# Designing a nanobody against KhpA

KhpA is an RNA-binding protein from Bacillota, and the sequence used here may represent a single domain of it. The binding site combines a helical face, a neighbouring strand and nearby loops. The binder is a nanobody of 124 residues, numbered sequentially along the chain rather than by an antibody scheme.

Target sequence: MNEPVPSGARALLVLLLSNLVDHPDAVRVLEQERSGAVIFRVSVHPEDVGKVVGRGGRIVKAIRNLVRAAASQEGRRAMVEVGSP

Starting nanobody: QVQLVESGGGLVQAGGSLTLSCVASGRTSNINIMGWFRQAPGKEREFVAAIRLVGGTTNYADSVKGRFTISRDDAKNTVYLQMNSLKPEETAVYYCAASLTIGGPPRAEKYDYWGQGTQVTVSS

Computed backbone of the complex, before any changes:
């Protein structure tokens, strides 16, 4: 049975963001399917961009790797794109 | 893109119980929080209860704690508000609301989609 709202990959992404940001009420995770993959478009408060991206992009790279692994267990490809408002 | 439809409102005696339902349809995968607000005539819309769809964490207005329970049915994109021990002052239009944000204060401006509301009338 498919989860009606969050997939495992989406739930993991939401959990990670919740623990990184100071302004969760400005965080949105929008799901889009393209070319056999799901794209999670993440927007965050400008003050939280550095917390999500990390020095040299290290944190966002880790987020992408974890979300990709979780999606792979569901038989899906996933990408995470981080933007600012 | 997201439509919310409430049901279950009606007339109930003080001390009675009522269950409200809210069915979400459309692009529901982006919803992270669903909740209930209410508005009595001449008053501002006020927060009642919310549930985070990741983790299932619930939040309640102090005035309803212990009497109201929010829950969801993942298979049906449906959120319920069980209201027990209802009081006449809880007469209001009850609105289902959905937020695309992942958290924050229970403020109406953070909810992106709203139902048309269902009337609850508690007679004395």
């Amino acid at each position: 049975m498919n989860e009606p709202v969050p997939s495992g990959a989406r739930a993991l992404l939401v959990l990670l963001l919740s623990n990184l940001v100071d302004h969760p009420d400005a965080v949105r995770v929008l799901e889009q399917e393209r070319s056999g993959a799901v794209i999670f478009r993440v927007s965050v408060h400008p003050e939280d961009v550095g917390k999500v991206v990390g020095r040299g992009g290290r944190i966002v790279k880790a987020i992408r790797n974890l979300v990709r692994a979780a999606a792979s267990q569901e038989g899906r490809r996933a990408m995470v794109e981080v933007g600012s408002p | 893109q997201v439509q919310l439809v409430e049901s279950g409102g009606g007339l109930v005696q003080a001390g009675g119980s009522l269950t409200l339902s809210c069915v979400a349809s459309g692009r529901t995968s982006n919803i992270n929080i669903m909740g209930w607000f209410r508005q009595a005539p001449g008053k501002e819309r006020e927060f009642v209860a919310a549930i985070r769809l990741v983790g299932g964490t619930t939040n309640y207005a102090d005035s309803v704690k212990g009497r109201f329970t929010i829950s969801r049915d993942d298979a049906k994109n449906t959120v319920y508000l069980q209201m027990n021990s209802l009081k006449p002052e809880e007469t209001a239009v009850y609105y289902c609301a959905a937020s695309l944000t992942i958290g924050g204060p229970p403020r109406a401006e953070k909810y992106d989609y709203w139902g048309q509301g269902t009337q609850v009338t508690v007679s004395s």

All structures and effects of sequence changes described here are computed predictions, not measurements. Each variant is built on and compared with the baseline, the best design up to that point.

## The CDR3 base and the CDR1 edge

The first substitution is Asp112→Trp in the binder's CDR3, where the aspartate forms a salt bridge with target Arg28. Predicted affinity falls sharply, and the starting design remains the baseline. The variant cannot be placed on the target with confidence. Losing the negative charge and adding a bulky ring could both contribute.

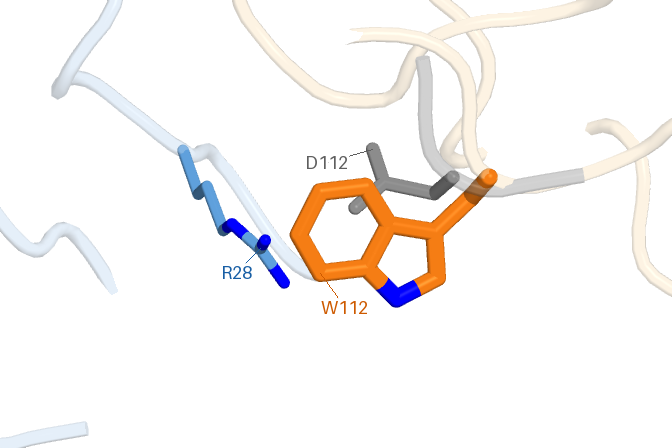
Asp112→Trp beside target Arg28, with the old side chain in gray, the new one in orange and target residues in blue. Throughout, dashed lines are the polar contacts of just the one model drawn; the description keeps to bonds found in a majority of the models.

In CDR1, binder Asn30 lies against target Leu30 and hydrogen-bonds to the backbone of target Glu31, while its own backbone bonds to target Arg10. Asn30→Thr brings a large predicted loss and is dropped. Only the bond to Arg10 survives. Threonine is polar too, but its short, branched side chain probably cannot adopt the same geometry.

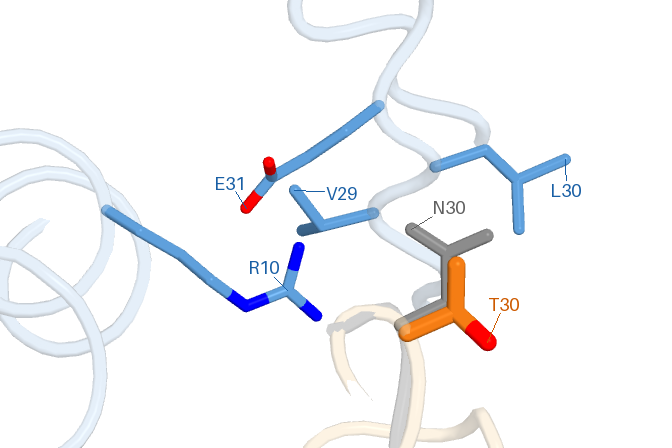
Asn30→Thr with target Arg10, Val29, Leu30 and Glu31.

Ala108→Pro alters a CDR3 residue that has no steady contact with the target. Predicted affinity increases, and this variant becomes the baseline. The proline makes no steady contact either, so any explanation is indirect. Its ring restricts the backbone and may hold the loop in a suitable shape.

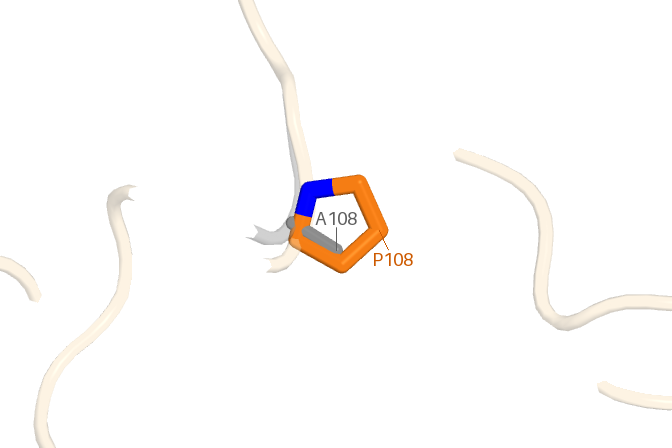
Ala108→Pro, with no target residue near enough to be drawn.

In this baseline, binder Asn30 keeps its earlier contacts and also bonds to target Arg10 through its side chain. With Asn30→Ser, the nanobody is predicted to bind more weakly, so asparagine stays. Serine preserves the backbone bond and the contacts with target Leu30 and Glu31, but lacks the side-chain bond to Arg10. It is probably too short to serve both sides of this site.

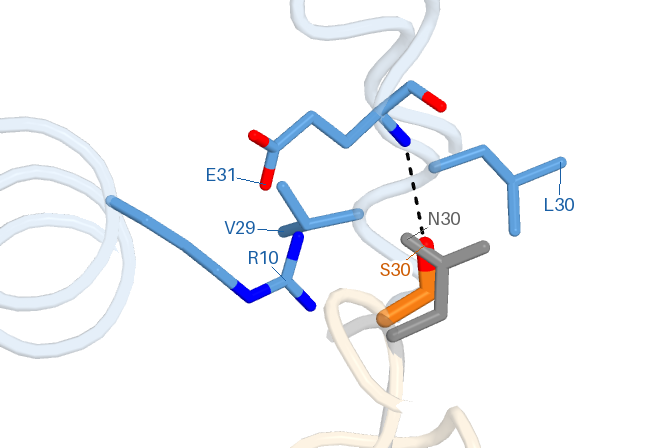
Asn30→Ser among target Arg10, Val29, Leu30 and Glu31.

Next door, binder Ser29 engages target Arg10 through a backbone hydrogen bond. Ser29→Gln gives a predicted gain and is carried forward. Glutamine keeps that bond and also rests against target Glu31. The likely advantage is reach, since a longer polar side chain can cover exposed, charged surface that serine leaves untouched.

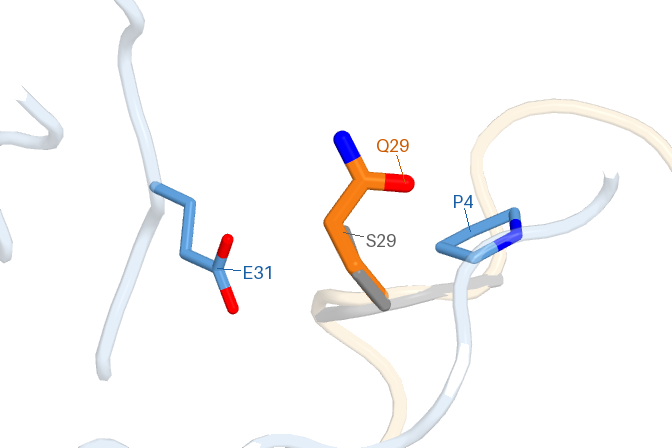
Ser29→Gln near target Pro4 and Glu31.

## CDR3 along the strand, and the flanking loops

The next variant pairs Leu100→Arg with Gly103→Arg. Binder Leu100 packs against target Arg28, while Gly103 only brushes target Pro24 and Asp25. Predicted affinity decreases steeply, and both substitutions are discarded. No reliable bound arrangement emerges. Arg100 might repel target Arg28, and Arg103 might crowd a tight turn, but their effects cannot be separated.

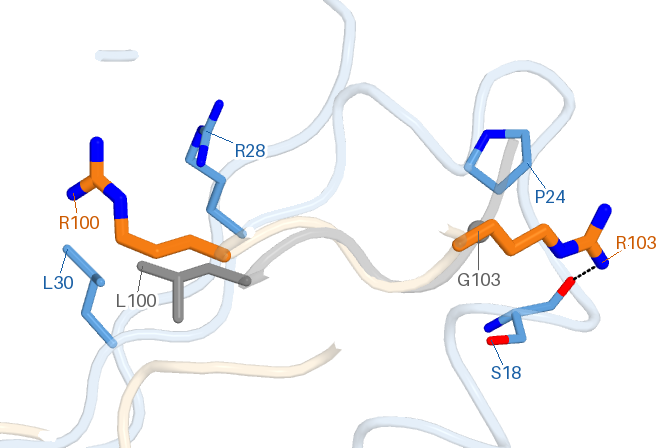
Leu100→Arg and Gly103→Arg with target Ser18, Pro24, Arg28 and Leu30.

Leu100→Ile changes the shape, but not the size, of that same side chain against target Arg28. It is expected to hurt considerably, and leucine stays. Isoleucine still touches Arg28, and binder Asn30 picks up a hydrogen bond to target Arg10. However, Arg28 loses its packing with binder Thr101 and its salt bridge with binder Asp112. Branching closer to the backbone may disturb the arrangement around this arginine.

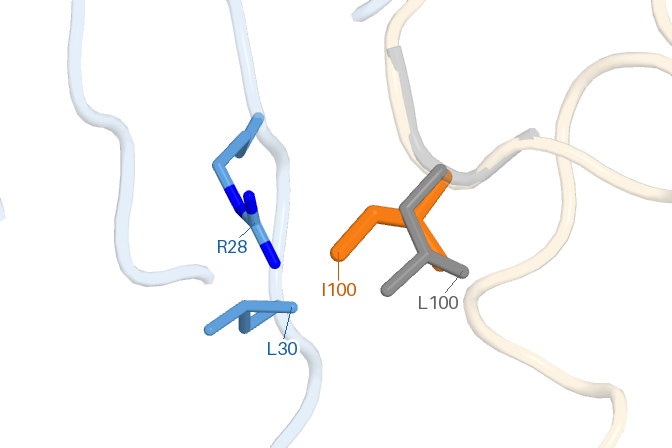
Leu100→Ile next to target Arg28 and Leu30.

Back in CDR1, Gln29→His replaces the residue that lies against target Glu31 and makes a backbone bond to target Arg10. Predicted affinity falls, leaving the baseline unchanged. Histidine keeps both interactions, so the contacts do not explain the loss.

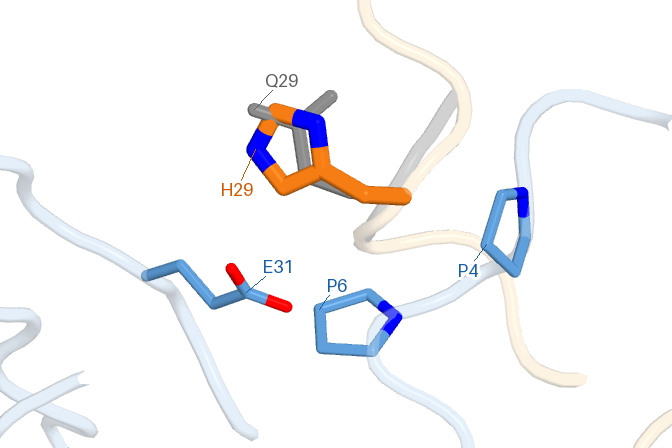
Gln29→His with target Pro4, Pro6 and Glu31.

Thr28→Ile and Thr101→Ser are tested together. Binder Thr28 has no steady target contact, whereas Thr101 sits against target Asp25 and Arg28. The result is a large predicted loss, and neither is kept. Ile28 merely grazes target Glu3. Ser101 retains Asp25 but loses Arg28, and binder Ile102 loses its backbone bond to target Pro24. Threonine's methyl group may help seat the loop, although the substitution at 28 could share responsibility.

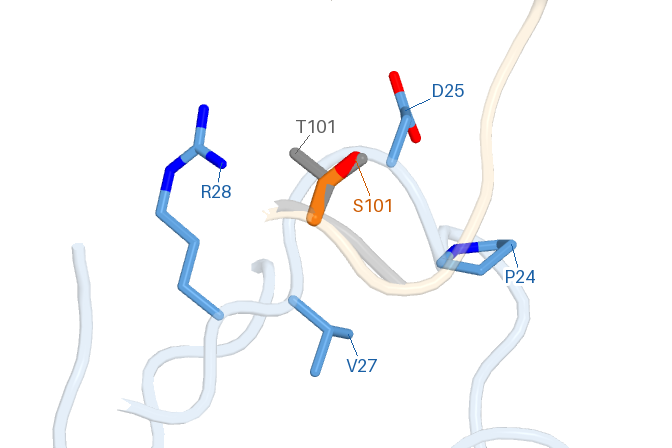
Thr101→Ser with target Pro24, Asp25, Val27 and Arg28.

Another pair combines Arg52→His in CDR2 with Pro106→Tyr in CDR3. Neither original residue touches the target consistently. This variant is predicted to bind more tightly and becomes the baseline. The new residues also lack steady contacts. An effect on loop shape or overall charge is possible, but neither substitution can be credited alone.

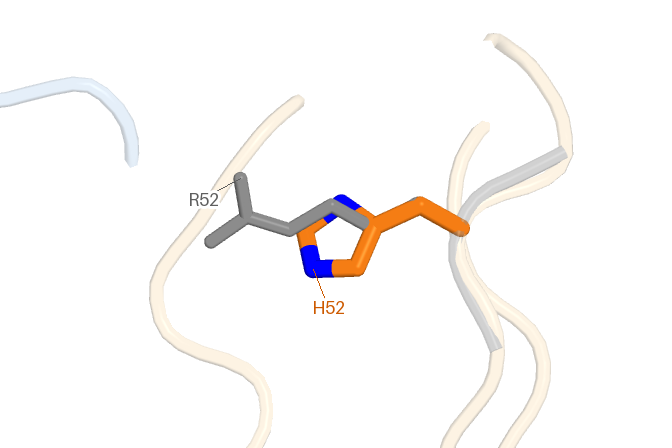
Arg52→His, with no target residue close enough to appear.

## The helical face and the CDR3 tip

Binder Ile102 nestles among target Val14, Leu17, Ser18, Pro24 and Val27, and its backbone hydrogen-bonds to the backbones of Pro24 and Val27. With Ile102→Asn, predicted affinity falls a long way, and the variant is set aside. Its position on the target becomes uncertain. A polar amide is probably a poor occupant of this largely hydrophobic pocket, where it would shed water without finding enough bonding partners.

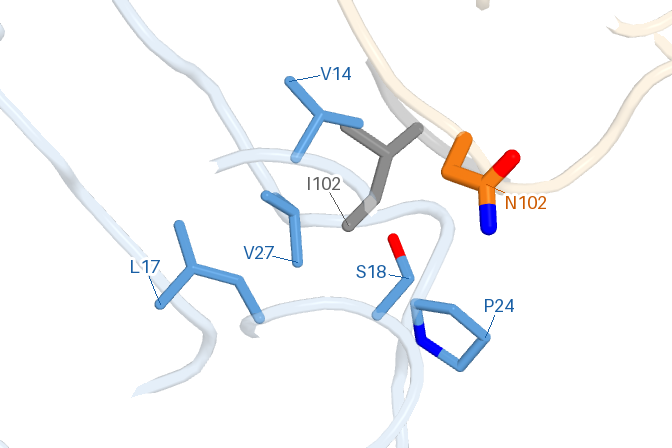
Ile102→Asn with target Val14, Leu17, Ser18, Pro24 and Val27.

Ile102→Met changes the same pocket residue, together with Val54→Ile in CDR2, where the valine covers target Pro6, Ala11 and Val14. The pair is expected to hurt greatly and is not retained. Met102 keeps all of isoleucine's contacts, while Ile54 trades Pro6 for Leu15. Flexible methionine may fit less snugly, or the shift at 54 may matter. This variant alone cannot distinguish the two.

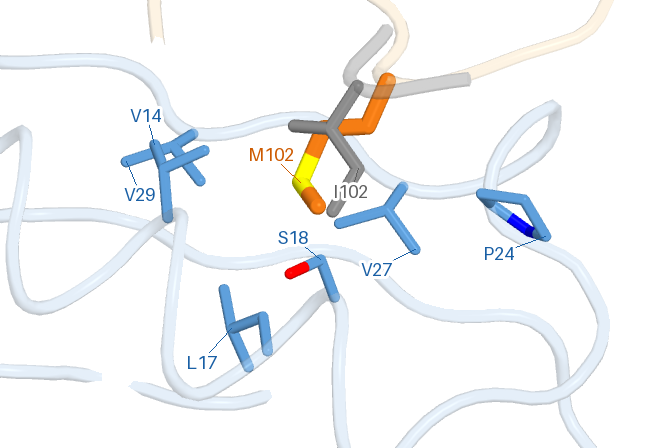
Ile102→Met with target Val14, Leu17, Ser18, Pro24, Val27 and Val29.

## Around Arg28, Asp25 and Glu31

In the current baseline, binder Leu100 makes only light contact with the target stretch from Val27 to Leu30. Leu100→Gly produces a large predicted loss, so leucine remains. Glycine still skims Val27 to Val29 but misses Leu30, and binder Asn30 loses its backbone bond to target Arg10. Taken with the isoleucine result, this suggests that leucine's particular shape supports neighbouring contacts.

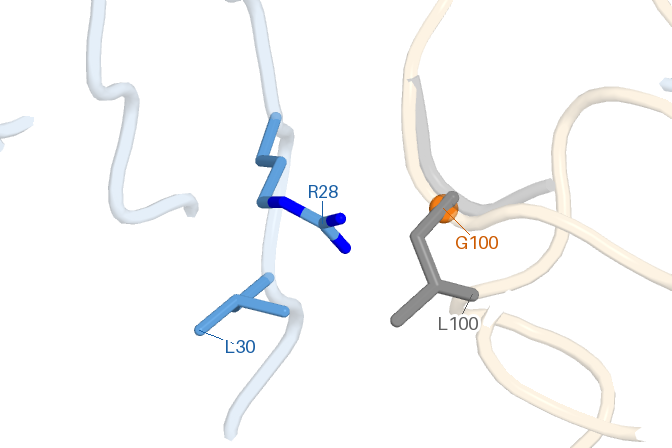
Leu100→Gly beside target Arg28 and Leu30.

Gln29→Gly and Asp112→Glu come together. Binder Gln29 contacts target Arg10 and Glu31, and Asp112 pairs with target Arg28. Predicted affinity decreases, and the baseline stands. Gly29 keeps the backbone bond to Arg10 but loses Glu31, while Glu112 preserves the salt bridge. The lost packing would fit the earlier advantage of glutamine over serine, though the longer acid at 112 may also carry a cost.

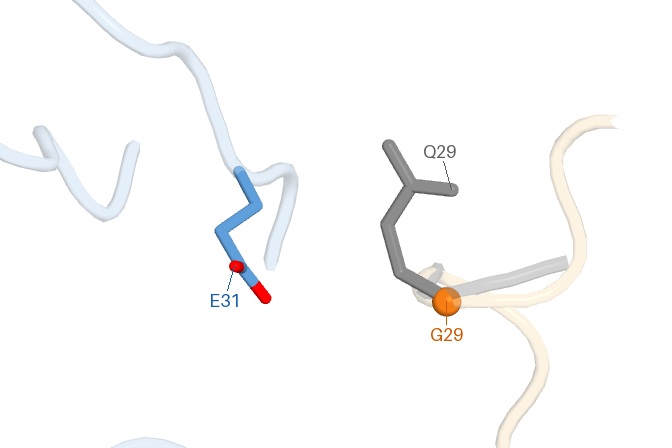
Gln29→Gly near target Glu31.

Arg107→Asn removes a CDR3 charge that formed a salt bridge with target Asp25 in the starting design but now hardly reaches it. Predicted affinity is essentially unchanged, and the baseline keeps arginine. Asparagine has no steady target contact. Binder Lys110 also pairs with Asp25, which may make Arg107 dispensable.

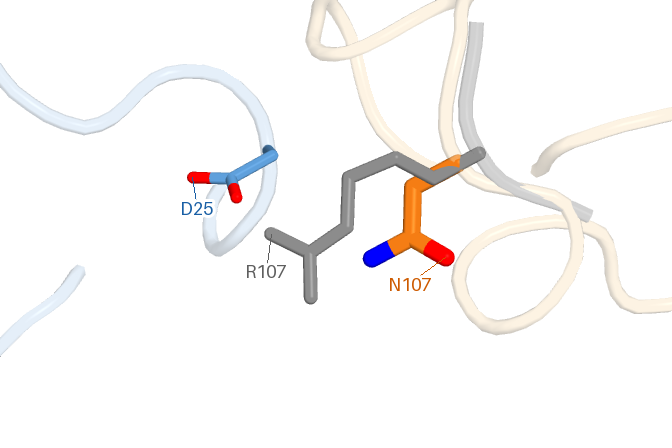
Arg107→Asn near target Asp25.

## CDR1 and CDR2 beside the helix

Asn30→Ile puts a hydrophobic side chain where the binder's asparagine links target Arg10, Leu30 and Glu31. The variant is predicted to bind far more weakly and is dropped. Only the backbone bond to Arg10 remains at this position. In addition, binder Gln29 loses Glu31 and binder Asn32 loses its bond to Arg10. Isoleucine and threonine both branch near the backbone and both fare worse than serine, suggesting that shape matters here alongside hydrogen bonding.

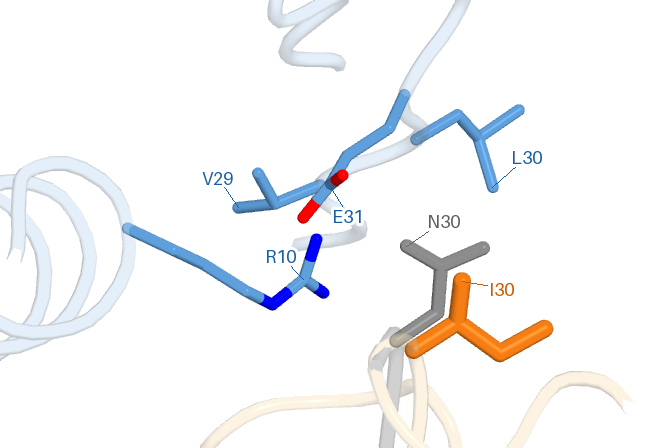
Asn30→Ile with target Arg10, Val29, Leu30 and Glu31.

Val54→Ile is now made alone, at the binder position covering target Pro6, Ala11 and Val14. Predicted affinity holds about level, and valine is retained. Isoleucine touches the same residues, so this patch seems to tolerate an extra carbon. The earlier loss with Ile54 and Met102 therefore points to methionine, alone or in combination with Ile54.

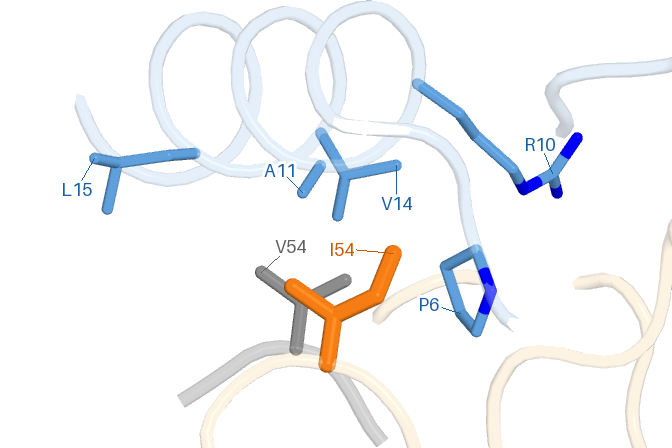
Val54→Ile with target Pro6, Arg10, Ala11, Val14 and Leu15.

## What KhpA asks of a binder

The best design carries Ser29→Gln, Arg52→His, Pro106→Tyr and Ala108→Pro. It is predicted to bind much more tightly than the starting nanobody, and its interface is modelled with confidence.

Final nanobody: QVQLVESGGGLVQAGGSLTLSCVASGRTQNINIMGWFRQAPGKEREFVAAIHLVGGTTNYADSVKGRFTISRDDAKNTVYLQMNSLKPEETAVYYCAASLTIGGPYRPEKYDYWGQGTQVTVSS

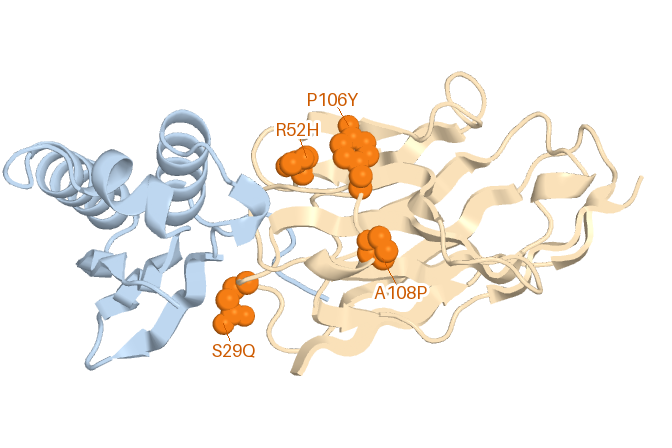
The final complex, with the target in pale blue, the binder in pale orange and side chains that differ from the start as orange spheres.

The predictions favor a branched hydrophobic anchor, binder Ile102, in the pocket around target Val14, Leu17 and Val27, with backbone bonds from Ile102 and Gly103 securing the loop. Around target Arg28 they favor binder Leu100, Thr101 and an acid at 112, while Lys110 complements target Asp25.

In CDR1 they favor polar side chains of suitable reach: Gln29 against target Glu31, Asn30 between target Arg10 and the strand, and Asn32 bonding to Arg10. Binder position 54 accepts valine or isoleucine on the helical face, and framework Asp74 adds contact with target Val5. Positions without steady contacts also deserve attention, as Pro108 and the His52 and Tyr106 pair show.

The predictions argue against a polar residue or, probably, methionine at binder position 102, shortening or branching at 30, isoleucine or glycine at 100, and a bulky aromatic in place of the acid at 112.